Designing a minibinder against a DUF86 domain-containing protein

The target, a DUF86 domain-containing protein from Eubacteriales: MPRIEDSERDINIISHILDYCRDIETTHAEFSRSKEKFFLTRTYQNAVGMCVLQIGELVKHLSPAFTKAHPSIDWRSAARARDIYAHHYGRMDFEIAWETATTVIDELTAFCEEYLS

The starting binder, a 93-residue minibinder: SNYEKAKEALLKEVRNPGDEEKAVKAGTEYMKEVVEKEGLTDKDEVLRAAVKLQNALFEEVDSPEDEAKISELMLKVYDRAKKYLEEKQAKNQ

In silico complex, binder last:
């Protein structure tokens, strides 16, 4: 069993992750969840990228016991997702970035909502 | 080249709006050339080519406002290039 303070910290982390996931969903709605707009609109990319960066930092602080208990989420990939959006010199893999922003975030959102319910 | 003509026309429209149709047509003619020369066969390949042109345009501006104008123009260029590809494929069935 994890320590009580680890459980309380993990719950708080998951709550903040969910907030960023919902911000991503709000951004998708603003741009009609359009793959074409995501590829061609820097402000869409940047808004999603900021949220993914924050999610990745939050995931790094989850206890090892929590991540081992919930293997349905690839926590290692989630923590490193910011690397997909770091492309200072123009080499973002937009297909992978889109998959992260849609499929991966949808799965994470569903997990967080269920966990906190 | 159609590439240089497209960049020039699109940046001119970004900096001095007045004839969007001329800029989009120039971008579209370049994109049609890319479809033909590179043998593009699906819309995702066209989209990636459009991203390359867009990134080149982003290098020429400094403001988020100008980047937003570039994005709006490039969505129209992509849509026309995608339609060109679709029409070409329908004729070749």
């Amino acid at each position: 069993m994890p320590r009580i303070e680890d459980s309380e910290r993990d719950i708080n982390i998951i709550s903040h992750i969910l907030d960023y996931c919902r911000d991503i969903e709000t951004t998708h709605a603003e741009f009609s969840r359009s793959k074409e707009k995501f590829f061609l609109t820097r402000t869409y990319q940047n808004a999603v990228g900021m949220c993914v960066l924050q999610i990745g930092e939050l995931v790094k602080h989850l206890s090892p016991a929590f991540t081992k208990a919930h293997p349905s989420i690839d926590w290692r990939s989630a923590a490193r997702a910011r690397d997909i959006y770091a492309h200072h010199y123009g080499r973002m893999d937009f297909e992978i970035a889109w998959e992260t922003a849609t499929t991966v975030i949808d799965e994470l959102t569903a997990f967080c909502e269920e966990y906190l319910s | 080249s159609n590439y240089e003509k497209a960049k020039e026309a699109l940046l001119k429209e970004v900096r001095n709006p007045g004839d969007e149709e001329k800029a989009v047509k120039a971008g579209t003619e370049y994109m049609k050339e890319v479809v033909e020369k590179e043998g593009l066969t699906d819309k995702d390949e066209v989209l990636r080519a459009a991203v390359k042109l867009q990134n080149a345009l982003f290098e020429e501006v400094d403001s988020p406002e100008d980047e937003a104008k570039i994005s709006e123009l490039m969505l129209k260029v992509y849509d026309r290039a995608k339609k060109y590809l679709e029409e070409k494929q329908a004729k070749n069935q």

The site centres on a mostly helical stretch of the target. Its F39 and L40 offer a hydrophobic surface, with K35, E36 and K37 on one side and T41 and R42 on the other; F94 and E95 lie nearby. The binder meets this site with helix 3, which includes positions 43 to 59, and helix 4, which includes 67 to 78. Every structure here, and every verdict on whether a mutation helps or harms binding, comes from computation rather than measurement.

Variant 1. The binder bearing D44→L and E67→N is predicted to fall far below the running best, at this point the starting design. Binder D44 forms a salt bridge with target K35, although it lies near the like-charged E95, and binder E67 packs and pairs with target R42. The variant cannot be placed reliably on the target. Removing both negative charges plausibly costs these anchors, but their shares cannot be separated.

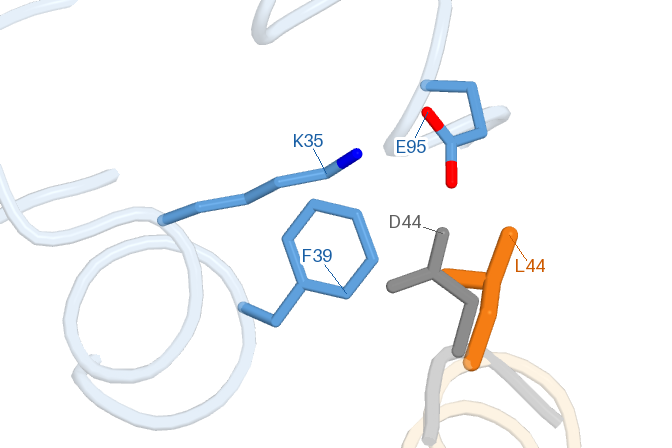
D44→L beside target K35, F39 and E95, with the old side chain gray, the new one orange and target residues blue. Only one of the repeated predictions is pictured each time, with dashes for its possible hydrogen bonds; the description keeps to bonds found in a majority of the models.

Variant 2. Per the model, binding after D44→E moves downward relative to the running best. Glutamate keeps the charge that pairs with target K35 but adds a methylene, and no dependable binding arrangement emerges. Charge alone therefore seems insufficient: the shorter aspartate may suit the spacing between K35 and E95.

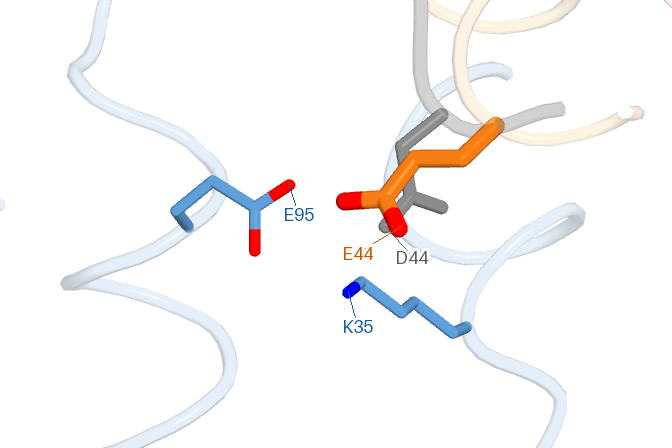
D44→E with target K35 and E95.

Variant 3. Under K43→R, the predicted affinity of this binder moves downward. The lysine forms a salt bridge with target E36, whereas arginine only grazes it, and binder S71 stops packing against target T41. The broader guanidinium group may fit less well here, despite carrying the same charge.

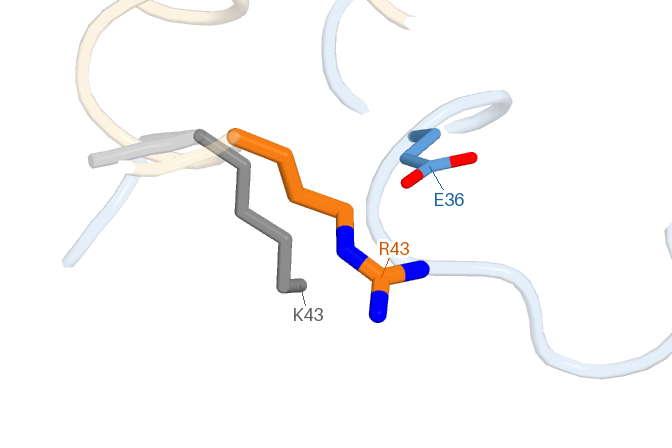
K43→R with target E36.

Variant 4. In modelled binding, the L47→Q variant is severely impaired. Binder L47 lies against target E36, F39 and L40, and with glutamine the complex becomes uncertain. A likely reason is that a polar amide gives up water to enter this hydrophobic patch and gains little in return.

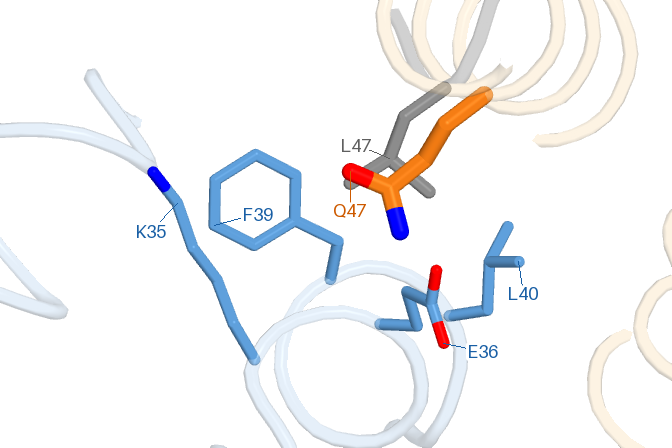
L47→Q with target K35, E36, F39 and L40.

Variant 5. My read on N55→Q is a probable gain in predicted affinity. The asparagine just brushes target G90, while the longer glutamine comes lightly against R42, Y89, G90 and F94. Binder S71 loses its packing on target T41. Extra reach may help, though such faint contacts hardly explain the gain. Q55 joins the running best.

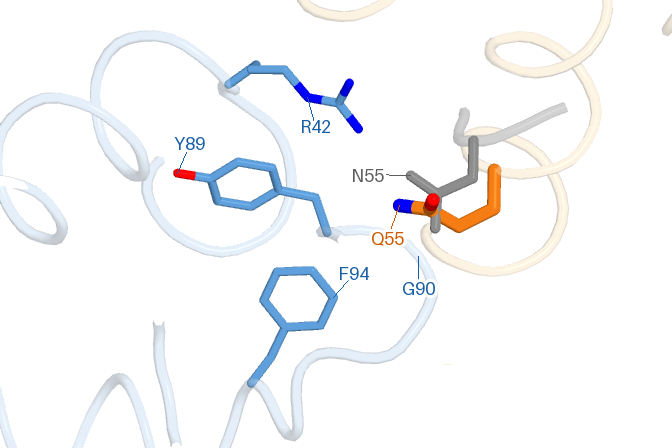
N55→Q with target R42, Y89, G90 and F94.

Variant 6. The binder bearing E67→Y and S71→W is predicted to underperform the running best by a wide margin. Before the change, E67 pairs with target R42 and S71 hydrogen-bonds to the backbone of target L40. Afterwards, the model finds no convincing way to seat the binder. The lost charge, crowding by the aromatic rings, or both could be responsible.

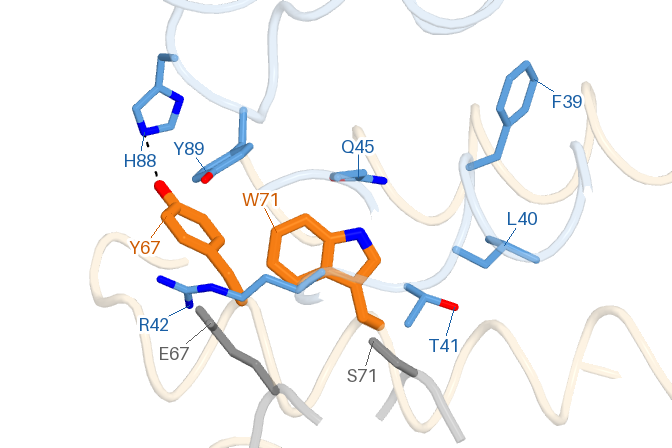
E67→Y and S71→W with target F39, L40, T41, R42, Q45, H88 and Y89.

Variant 7. Per the model, binding after R48→T and V51→A moves neither up nor down. Threonine gives up the arginine's salt bridge with target E95, while alanine still packs against target F39 and F94, as valine does. Elsewhere, binder L47 reaches target K35, Q54 hydrogen-bonds to the F39 backbone, and Q55 settles against F94. These gains may offset the lost bridge. The pair is not kept.

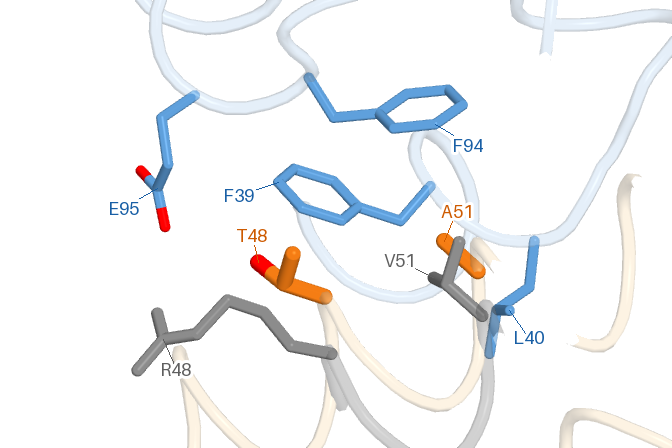
R48→T and V51→A with target F39, L40, F94 and E95.

Variant 8. Under F58→N, the computed affinity stays about where it is. The phenyl ring rests against target R42, which asparagine scarcely reaches, and the salt bridge from binder K43 to target E36 also disappears. Neither the ring nor that bridge appears essential. The running best retains F58.

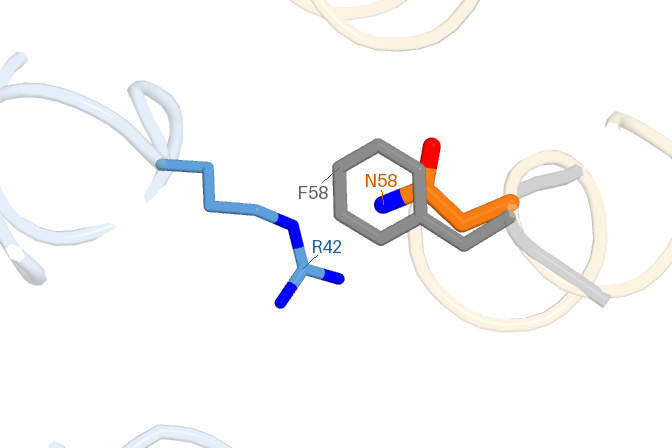
F58→N with target R42.

Variant 9. As far as predicted binding goes, the variant with L47→F and Y78→W is greatly impaired. Binder L47 and Y78 both pack against target E36 and L40, and L47 also covers F39. With both enlarged, no trustworthy complex is obtained. The new residues are hydrophobic too, so excess bulk is a reasonable suspect, at either position or both.

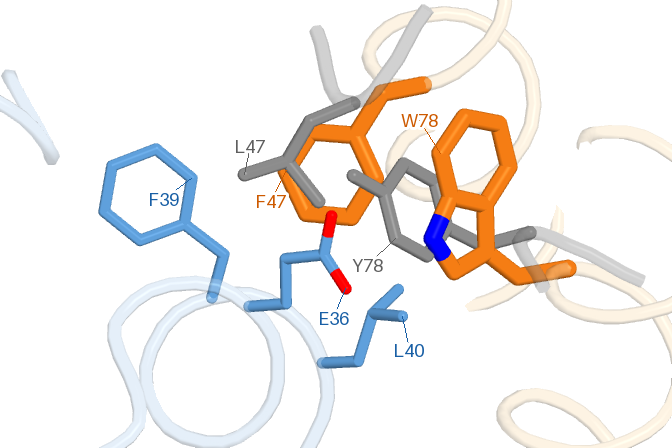
L47→F and Y78→W with target E36, F39 and L40.

Variant 10. I read V51→A with Q54→A as a probable gain in computed affinity. A51 keeps contact with target F39 but leaves F94. A54 gives up the glutamine's hydrogen bond to the target L40 backbone and most of its packing there. In exchange, binder L47 packs on target K35, Q55 on F94, and S71 on T41. Smaller side chains may let the binder settle more snugly, although neither mutation is tested alone. Both are carried forward.

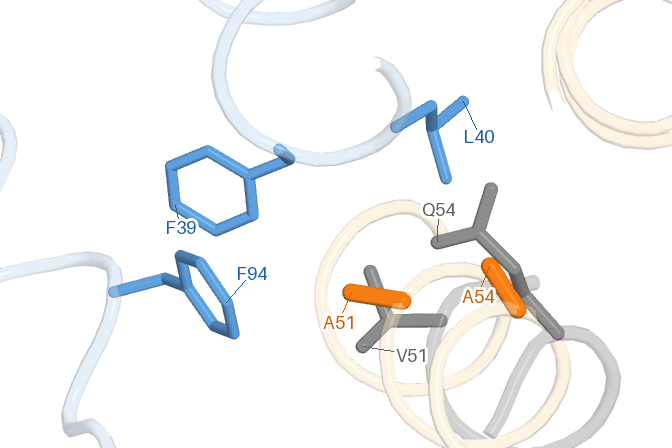
V51→A and Q54→A with target F39, L40 and F94.

Variant 11. The binder bearing S71→Q is expected to perform far worse than the running best. Serine packs against target T41 and hydrogen-bonds to the L40 backbone; glutamine keeps only the packing. Binder A51 regains target F94, without rescuing the variant. A short side chain seems to suit this close approach to the target better than a long one.

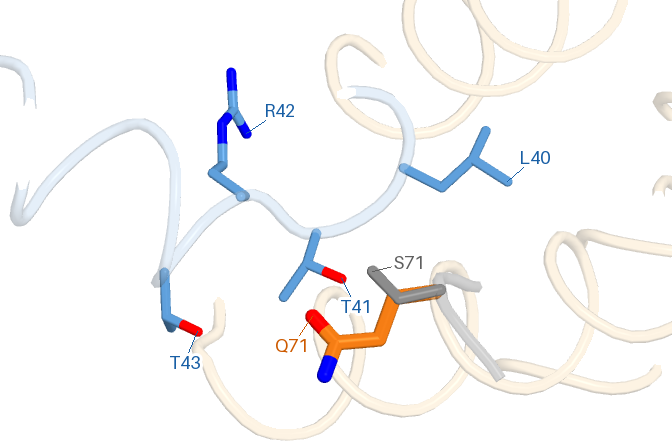
S71→Q with target L40, T41, R42 and T43.

Variant 12. Per the model, binding after D44→E and L47→Q moves sharply downward. D44 pairs with target K35, and L47 now spans K35, E36, F39 and L40. The variant has no well-defined placement. Each mutation is unfavorable alone, in variants 2 and 4, and the changes adopted since do not make the combination tolerable.

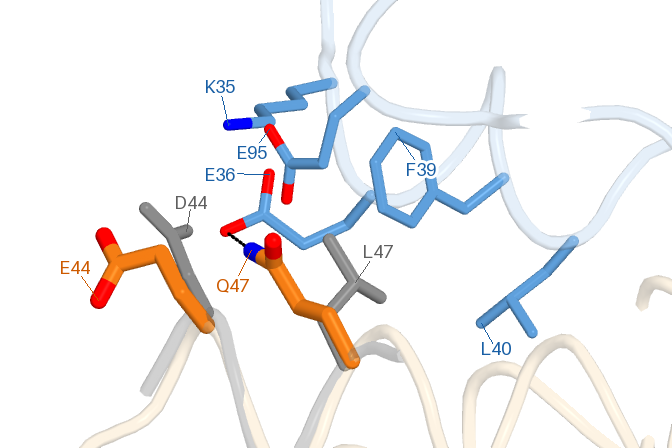
D44→E and L47→Q with target K35, E36, F39, L40 and E95.

Variant 13. Under D44→V and L47→Y, predicted affinity drops steeply. Valine cannot form the salt bridge to target K35, and tyrosine brings a large ring and a hydroxyl to the leucine's place on F39 and L40. The bound arrangement is again unresolved. Either mutation could account for this, and both readings agree with earlier variants at these positions.

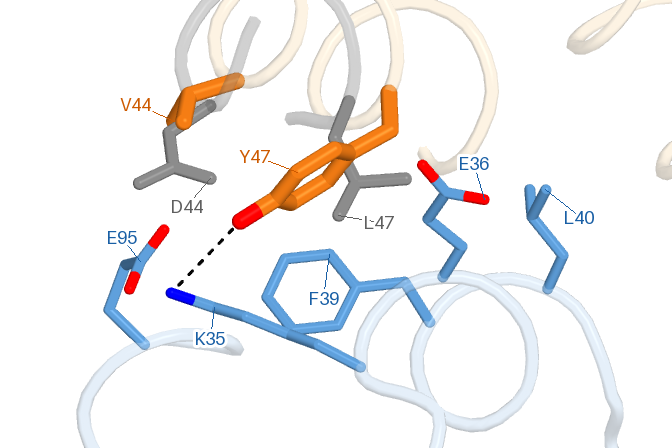
D44→V and L47→Y with target K35, E36, F39, L40 and E95.

Variant 14. In computed binding, the variant with F58→Q and E59→S is impaired. Q58 preserves the packing on target R42 and adds a hydrogen bond to it involving the backbone. Position 59 trades a faint contact with target G90 for one with R42. Binder A51 gains F94, but Q55 loses it, and K43 loses its bridge to E36. The contacts give no clear cause, and a new hydrogen bond evidently does not guarantee a gain.

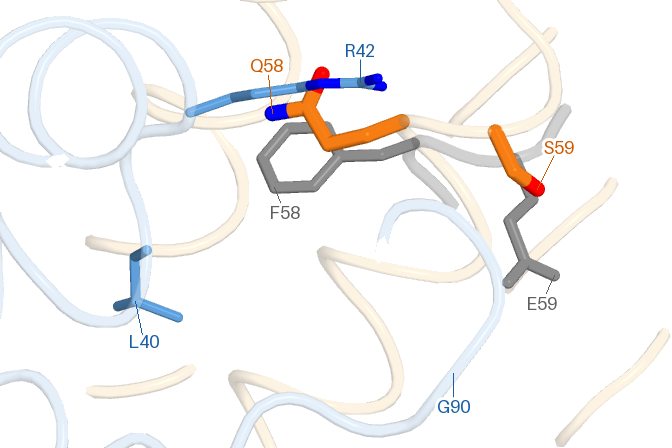
F58→Q and E59→S with target L40, R42 and G90.

Variant 15. My reading of R48→T with F58→N is that predicted affinity probably rises. T48 gives up the packing and salt bridge with target E95, leaving only glancing contacts. N58 packs on target R42, as the phenylalanine does, and adds a backbone-mediated hydrogen bond to it. Binder A51 now packs on target F94 and A54 on L40, while S71 shifts its hydrogen bond from the L40 backbone to T41. The K43 bridge to E36 and the Q55 packing on F94 are lost. Both mutations appear in earlier neutral variants, so the benefit may depend on their pairing or on the alanines now present. Both enter the running best.

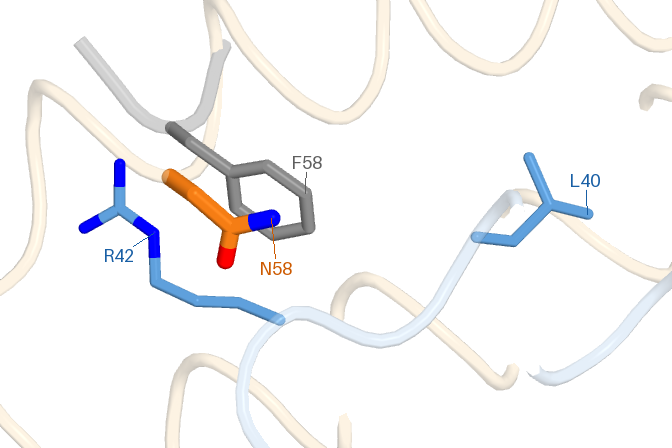
F58→N with target L40 and R42.

Variant 16. The binder bearing S71→E is predicted to underperform the running best. Glutamate hydrogen-bonds to and packs against target T41, just as serine does, and binder E67 gains a hydrogen bond to target T43. These contacts do not explain the loss. As with glutamine and tryptophan here, the side chain may simply be too large.

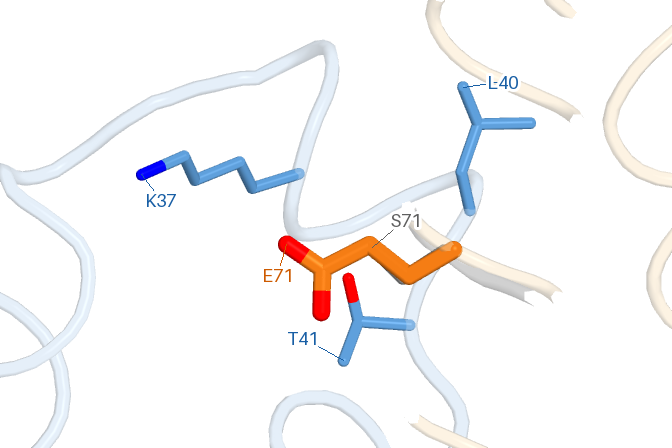
S71→E with target K37, L40 and T41.

The best design overall is variant 15, which carries R48→T, V51→A, Q54→A, N55→Q and F58→N. It is predicted to bind far better than the starting design, and its interface is modelled with confidence.

Its sequence: SNYEKAKEALLKEVRNPGDEEKAVKAGTEYMKEVVEKEGLTDKDEVLTAAAKLAQALNEEVDSPEDEAKISELMLKVYDRAKKYLEEKQAKNQ

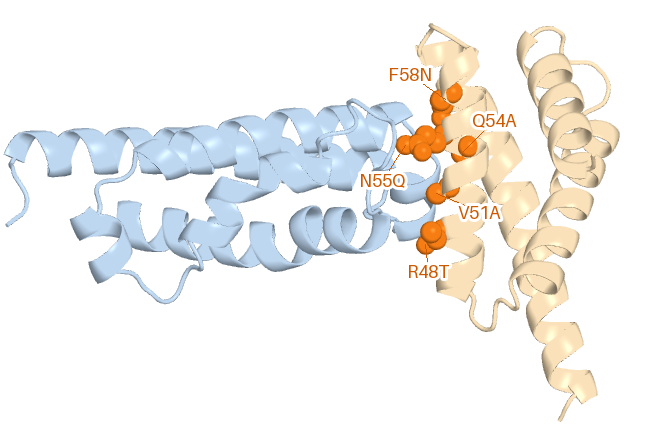
The whole final complex, with the target pale blue, the binder pale orange and side chains that differ from the start as orange spheres.

For this target, the predictions favor a compact hydrophobic centre with polar contacts at its edges. Leucine at binder position 47 covers target K35, E36, F39 and L40. Alanines at 51 and 54 lie against F39, F94 and L40, while M74, L75 and Y78 complete the packing around E36, K37 and L40. At the edges, the favored residues are aspartate at 44 for target K35, serine at 71 for T41, and asparagine at 58 with glutamate at 67 for R42, although E67 is never changed alone. Glutamine is preferred to asparagine at 55 and lysine to arginine at 43, and a salt bridge from 48 to target E95 appears dispensable. The changes to avoid, by these predictions, are a longer or uncharged side chain at 44, a polar or aromatic one at 47, and a larger one than serine at 71.